The target was the molybdopterin synthase sulfur carrier subunit from Galdieria: MTTCCEVTILLFASAKEAMKCSRLQLVVSHSTCVRELVNQILPKEYPALTEFLKFSQIALNCEYIDKDSNHLLQQGDEIAIIVPVSGG

The starting nanobody, numbered sequentially along its chain, was: QVQLQESGGGLVQAGGSLRLSCVASGRIDNSFLFVWFRQAPGKERKFVAAILRSGTDYAESVKGRFTISRDNAKNTVHLQMNSLKPEDTAVYYCHSARLREVEEYWGKGTQVTVSS

Modelled complex:
């Protein structure tokens, strides 16, 4: 019985630059939803992402999803943090 | 490698319509995010609309007036802009991200001018 799952966070634009990587691997409990990942887990595990998460759109497995979604994460899920590029 | 080219901009009277196109030079599929941004003179580039697979999202200021769509057979994304207002005047940029490869691409922009 799987009690945890491993998910991949995909980083773009200034979030990729701030984190100095394009991918993060993260283990979450089987009861973790998108809302918890975005609003609680990611800011705690990766504080540098906190401000980016406020302005980003989120895609789950190449499909847009609300940051407040209660959709449960599954093994192998890919979550993209899509940061709007500002022309300055 | 993908190159993006916007077209369809121009001058239109308030209340009118324009249809923007963004043609990709390479093969695109459902893993490609497409976003339209716009930039008014002296302002920051702002989000307008996005499409990923069948899902769409819009800035509040354009909901109900603009529609984003994609035609993968023609490697093209469209932005249908109806009920145009002078505040929609801007250079419109096509942006794409290939999510799994973490690759991003930008077009050069197309000017939209809405006269009152």
């Amino acid at each position: 019985m799987t009690t945890c799952c491993e998910v991949t966070i995909l980083l773009f634009a200034s979030a990729k630059e701030a984190m100095k990587c394009s991918r993060l691997q993260l283990v979450v409990s089987h009861s973790t939803c998108v809302r918890e990942l975005v609003n609680q887990i990611l800011p705690k595990e990766y504080p540098a992402l906190t401000e980016f998460l406020k302005f980003s759109q989120i895609a789950l497995n190449c499909e847009y999803i609300d940051k407040d979604s209660n959709h449960l994460l599954q093994q192998g899920d890919e979550i993209a943090i899509i940061v709007p590029v500002s022309g300055g | 490698q993908v190159q993006l080219q916007e077209s369809g901009g121009g001058l239109v009277q308030a209340g009118g319509s324009l249809r923007l196109s963004c043609v990709a030079s390479g093969r695109i599929d459902n893993s490609f995010l497409f976003v339209w941004f716009r930039q008014a003179p002296g302002k920051e580039r702002k989000f307008v609309a996005a499409i990923l697979r069948s899902g769409t999202d819009y800035a509040e200021s354009v909901k109900g007036r603009f529609t984003i769509s994609r035609d993968n057979a023609k490697n093209t994304v469209h932005l249908q802009m109806n009920s145009l207002k002078p505040e929609d005047t801007a250079v419109y940029y096509c942006h794409s991200a290939r999510l799994r490869e973490v690759e991003e691409y930008w077009g050069k922009g197309t000017q939209v001018t809405v006269s009152s």

Every structure and binding outcome here came from prediction, and nothing was measured.

## Step 1: S31L

S31L put a larger, hydrophobic side chain in CDR1, where the serine had no assignable partner because the starting nanobody could not be placed reliably on the target. The mutation was predicted to diminish binding and was dropped. The pose stayed uncertain, leaving no structural explanation.

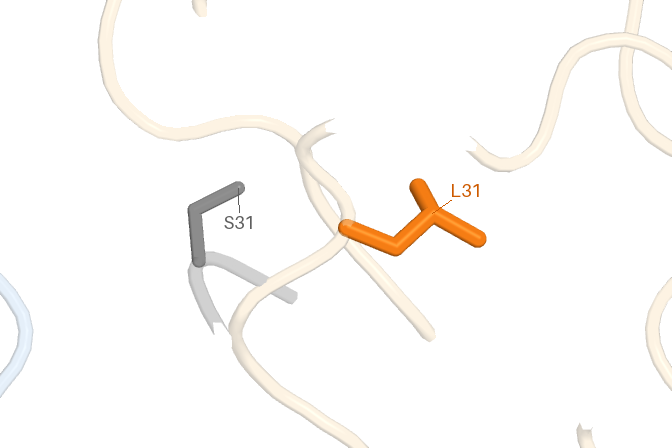
S31L is shown with the old binder laid onto the new pose, old side chain gray and new orange, with no target residue (blue in these close-ups) near enough to draw. Only one of the repeated predictions is pictured each time, with dashes for its possible hydrogen bonds; the text counts only contacts that most of the models share.

## Step 2: L52N

L52N made a CDR2 position polar, again without known contacts for the old residue. Predicted affinity was lower, so the leucine stayed. This complex was also too uncertain to interpret.

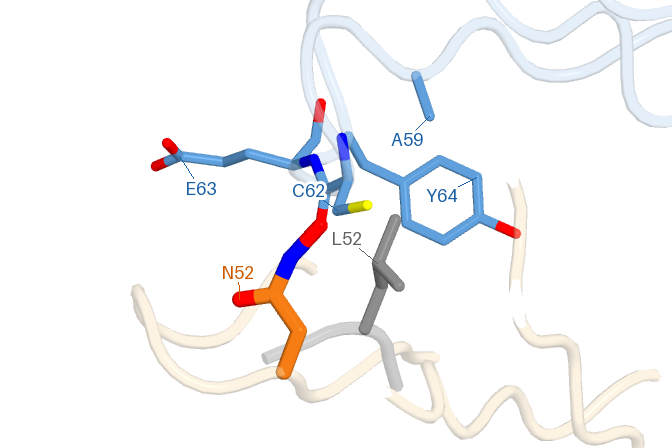
L52N is shown with target A59, C62, E63 and Y64.

## Step 3: R53K and S54H

R53K and S54H changed adjacent CDR2 residues whose partners were still undefined. The pair brought a predicted gain and became the parent sequence. A credible pose emerged, with K53 lying against the target's E63 in a salt bridge and H54 making no persistent contact. That charge pairing may have helped, though arginine was positive too and neither mutation was tested alone.

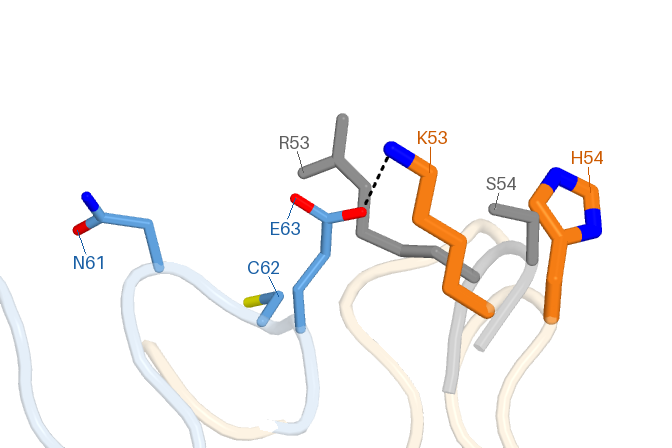
R53K and S54H are shown with target N61, C62 and E63.

## Step 4: A50G and T56R

A50G and T56R altered two CDR2 residues that both grazed the target's Y64. The variant was far inferior by the score and was discarded. It had no dependable pose; extra flexibility from glycine or a long, charged side chain near the tyrosine could have been responsible.

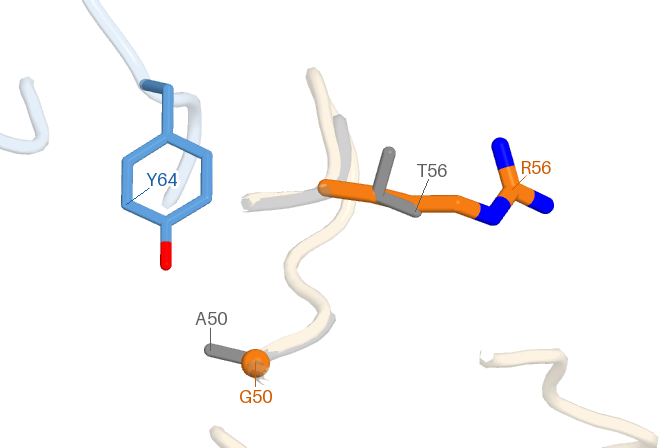
A50G and T56R are shown near target Y64, with the variant laid onto the earlier pose.

## Step 5: N30V and T56V

N30V in CDR1 and T56V in CDR2 replaced polar residues that brushed the target's C62 and Y64, respectively. A predicted loss followed, and the parent sequence stood. Docking became uncertain again, perhaps because these marginal positions were poor places for more hydrophobic surface.

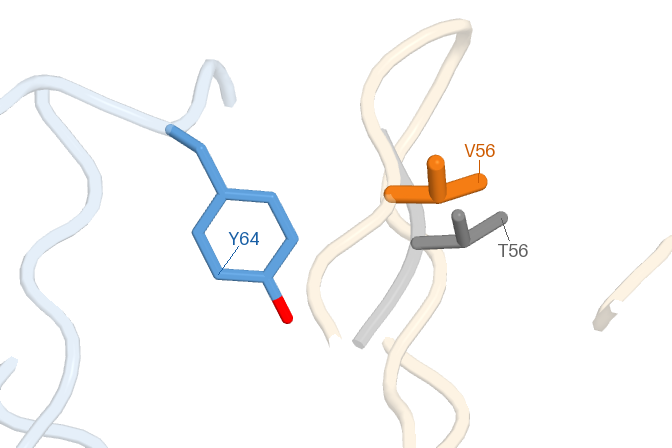
T56V is shown with target Y64.

## Step 6: L33Q and K53G

L33Q replaced a CDR1 leucine resting on the target's I82, while K53G removed the salt bridge to its E63. Together they were predicted to boost binding, and both were kept. Q33 still reached I82 and added a hydrogen bond to target Y64, G53 had no lasting partner, and the binder's L99 now met I82 too. The salt bridge was evidently dispensable here. An amide suits a tyrosine neighbor, though the credit could not be divided between the mutations.

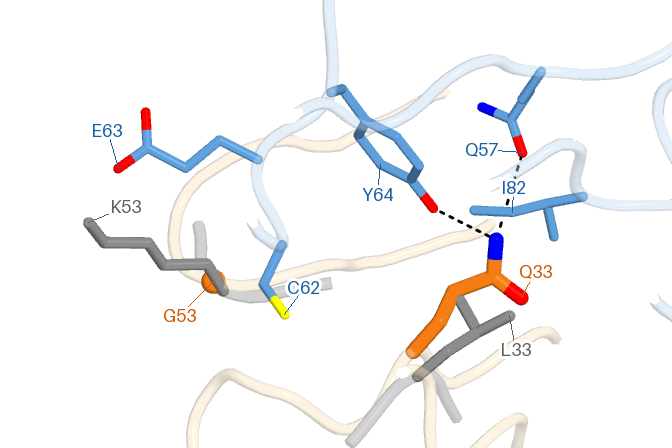
L33Q and K53G are shown with target Q57, C62, E63, Y64 and I82.

## Step 7: L52G and G53R

L52G stripped away a side chain lying across the target's C62, E63 and Y64, and G53R restored arginine at a position without a stable contact. Predicted affinity was much lower, and neither was retained. No reliable pose remained. Losing the leucine's hydrophobic cover was a plausible cause, consistent with L52N, but the arginine may have contributed.

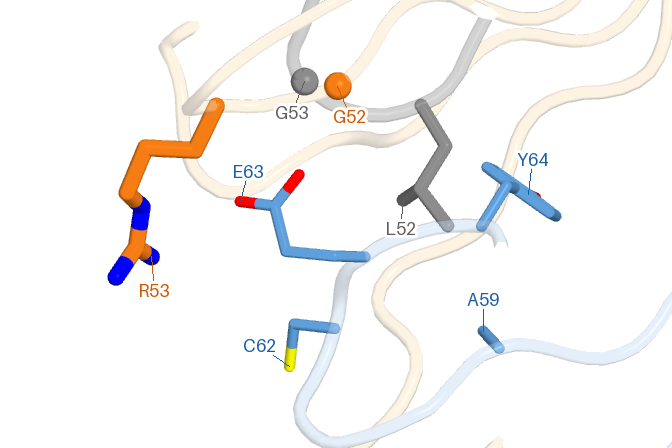
L52G and G53R are shown with target A59, C62, E63 and Y64.

## Step 8: G55T

G55T added a side chain in CDR2 where glycine only skimmed the target's Y64. The result was a large predicted loss, so the parent sequence was unchanged. Yet T55 sat against target E63 and Y64, with backbone-involving hydrogen bonds to both, and the binder's A50 and H54 gained contacts. In CDR3, L99 lost target I82 and V102 lost target L10. Tightening one loop may have shifted the other, but the contacts did not clearly explain so large a drop.

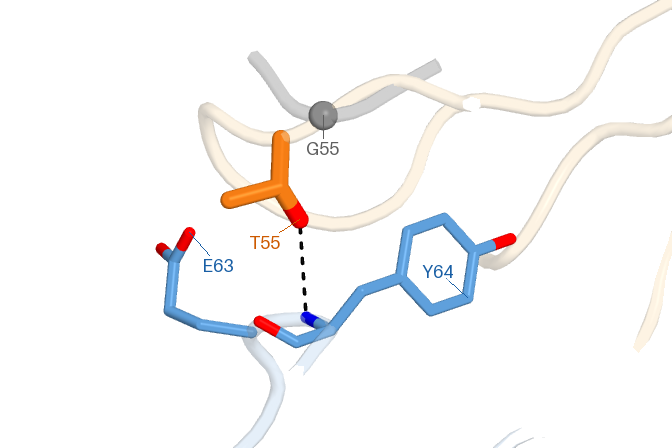
G55T is shown with target E63 and Y64.

## Step 9: A50V

A50V enlarged an alanine in light contact with the target's Q57 and Y64. It was predicted to diminish binding sharply and was rejected. The complex could no longer be modelled with confidence, possibly because a branched side chain crowded the tyrosine.

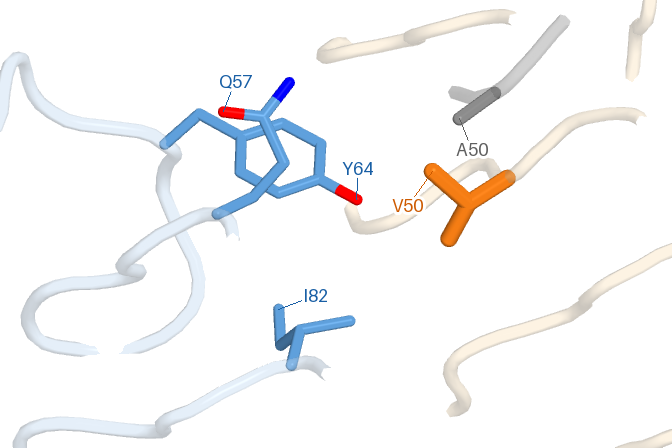
A50V is shown with target Q57, Y64 and I82.

## Step 10: Q33R and L99K

Q33R replaced the glutamine that hydrogen-bonded to the target's Y64 and touched its I82. L99K, in CDR3, replaced a leucine nestled among target F12, C62, A80 and I82. By the score this pair was far inferior, and it was set aside. The pose dissolved into uncertainty, probably because positive charges are costly against such a nonpolar surface, though either mutation could have sufficed.

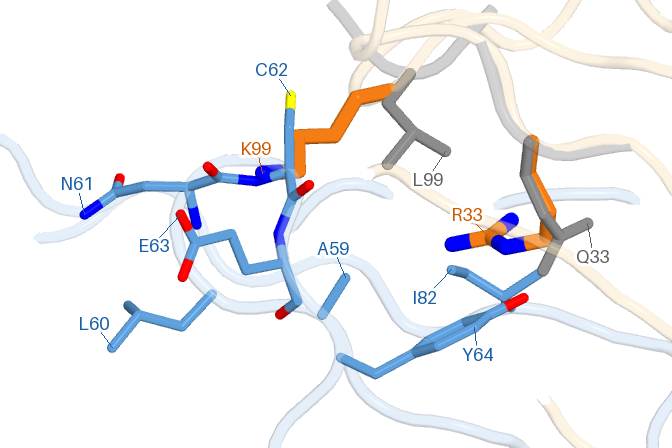
Q33R and L99K are shown on the earlier pose with target A59, L60, N61, C62, E63, Y64 and I82.

## Step 11: R100H and V102Y

R100H changed a CDR3 arginine that had a salt bridge to the target's E78, a backbone hydrogen bond to its R23 and contact with its C62. V102Y enlarged a valine seated against target L10, F12 and S22. Predicted affinity fell steeply, and both were dropped. With no trustworthy pose, I could only suspect that the shorter, mostly neutral histidine gave up the salt bridge, or that tyrosine was too bulky.

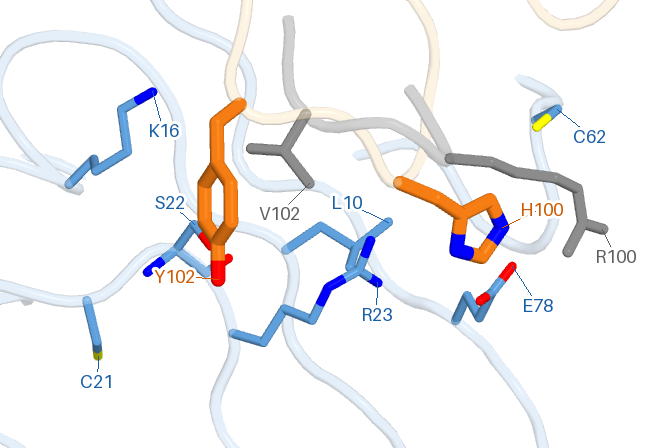
R100H and V102Y are shown on the earlier pose with target L10, K16, C21, S22, R23, C62 and E78.

## Step 12: A97L

A97L extended a CDR3 alanine already touching the target's F12. This variant was superior by the score and became the parent sequence. L97 kept that partner, probably covering more of the aromatic ring, and the binder's H54 now lay against target E63 and hydrogen-bonded to it. The binder's D57 lost its hydrogen bond to target Q57, while L99 and V102 again left I82 and L10. Those last two losses were therefore unlikely to explain step 8 by themselves.

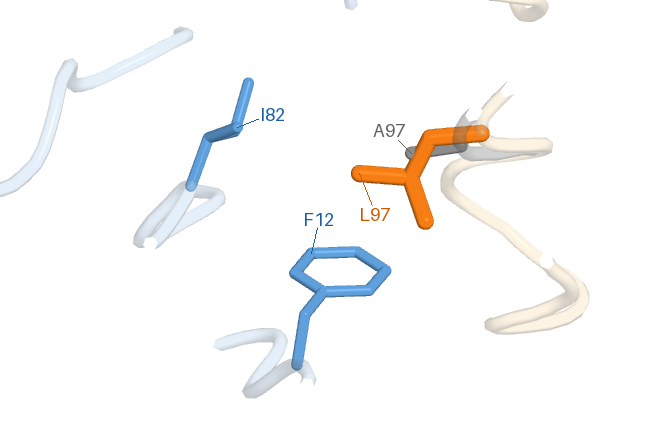
A97L is shown with target F12 and I82.

## Step 13: G55S and L99F

G55S changed the glycine lightly touching the target's E63 and Y64, and L99F changed the leucine against its F12, C62 and A80. The combination was predicted to diminish binding greatly and went no further. S55 hydrogen-bonded to E63 and the backbone of Y64, while F99 kept F12 and A80 but traded C62 for target A59 and I82. The binder's R100 lost its packing against target E78. The larger ring may have displaced CDR3, although serine could not be cleared of blame.

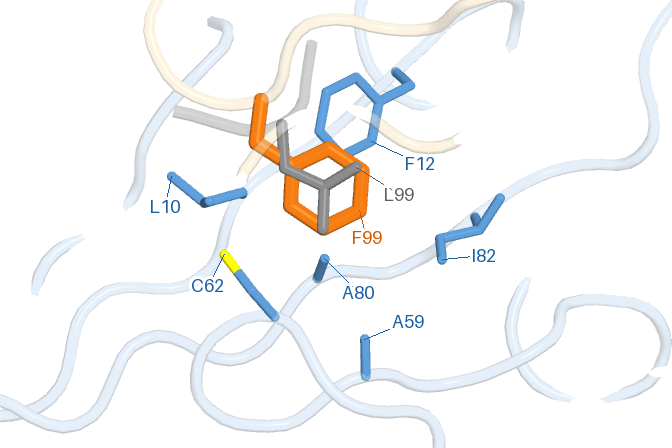
L99F is shown with target L10, F12, A59, C62, A80 and I82.

## Step 14: G55T and V102Q

G55T revisited the glycine beside the target's E63 and Y64, this time with V102Q, which replaced a valine contacting target F12 and S22. Predicted affinity was higher, and both entered the parent sequence. Q102 preserved the valine's contacts and added hydrogen bonds to S22 and to the target backbone at L11 and S22. T55 repeated its step 8 interactions, the binder's Q33 and A50 settled against Y64, and G53 made a backbone-to-backbone hydrogen bond with target C62.

Glutamine may have anchored CDR3 well enough for CDR2 to tighten without penalty. However, L97 was also new since step 8, and V102Q was never tried alone.

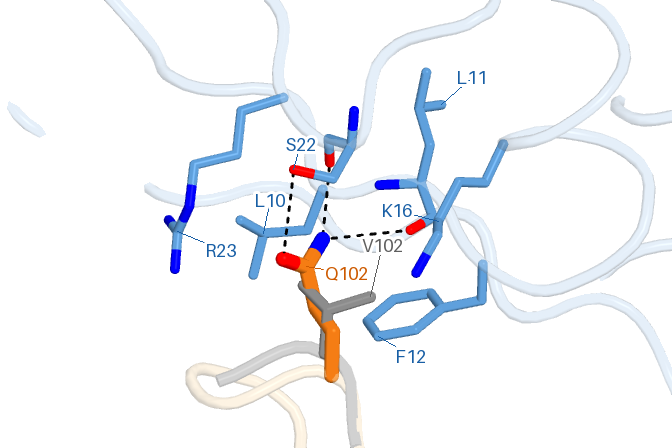
V102Q is shown with target L10, L11, F12, K16, S22 and R23.

## Step 15: Q102R

Q102R put a charge in place of the amide that hydrogen-bonded to the target's L11 and S22 and leaned on its F12. The mutation gave a predicted loss and was not kept. R102 still touched F12 and S22, but lacked the hydrogen bonds and sat near the target's positive R23. The binder's R100 lost its bond to R23, and H54 its packing on target E63. Missing hydrogen bonds and charge repulsion were the likely costs.

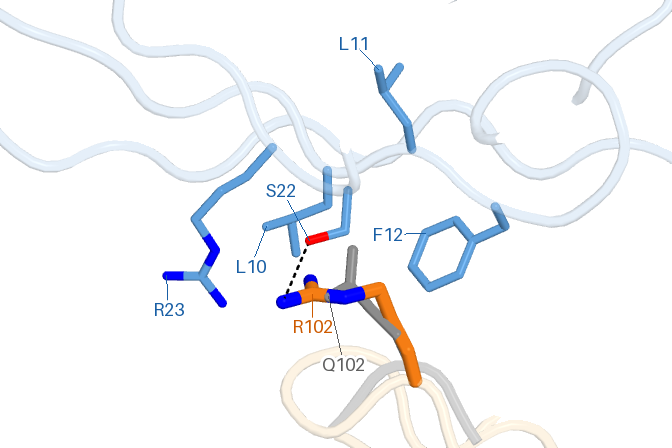
Q102R is shown with target L10, L11, F12, S22 and R23.

## Step 16: Q33I

Q33I removed the amide that lay against the target's Y64 and hydrogen-bonded to it. The variant was far inferior by the score, so glutamine remained. Like the original leucine, I33 contacted target I82 instead. The binder's A50, G53 and H54 also lost interactions with target Y64, C62 and E63, respectively, suggesting that Q33 helped seat CDR2.

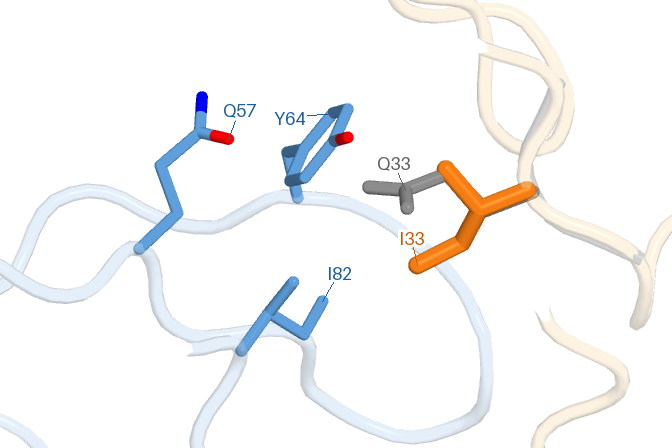
Q33I is shown with target Q57, Y64 and I82.

## What the predictions favored

The best design came from step 14 and carried L33Q, R53G, S54H, G55T, A97L and V102Q. It was far superior to the start by the score, with a confidently modelled interface.

Its sequence was: QVQLQESGGGLVQAGGSLRLSCVASGRIDNSFQFVWFRQAPGKERKFVAAILGHTTDYAESVKGRFTISRDNAKNTVHLQMNSLKPEDTAVYYCHSLRLREQEEYWGKGTQVTVSS

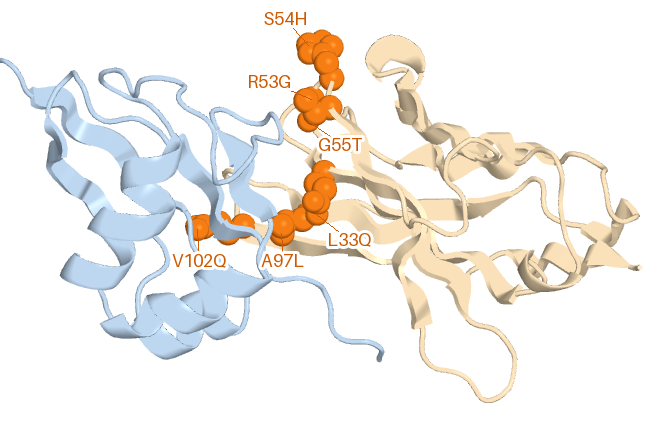
The whole final complex is shown with the target pale blue, the binder pale orange and side chains that differ from the start as orange spheres.

Around the target's F12, the predictions favored aliphatic cover from binder L97 and L99, the latter also reaching C62 and A80. Beside these, they favored a neutral amide at binder position 102 to bond with the target's L11–S22 edge, and retained R100 paired with target E78. The binder's F37, H95 and W106 met target V85, and R45 met G87, but those positions were never varied.

At the target's C62–Y64 loop, they favored glutamine at binder position 33, a small alanine at 50, leucine at 52, and hydrogen bonds from G53, H54 and T55. Threonine at 55 was favored only alongside L97 and Q102, so added contacts alone were no guarantee.

The clearest things to avoid were isoleucine at binder position 33, valine at 50, asparagine at 52 and arginine at 102, near the target's R23. Charge or aromatic bulk at 99 and tyrosine at 102 also looked unfavorable, though these were tested only alongside other mutations.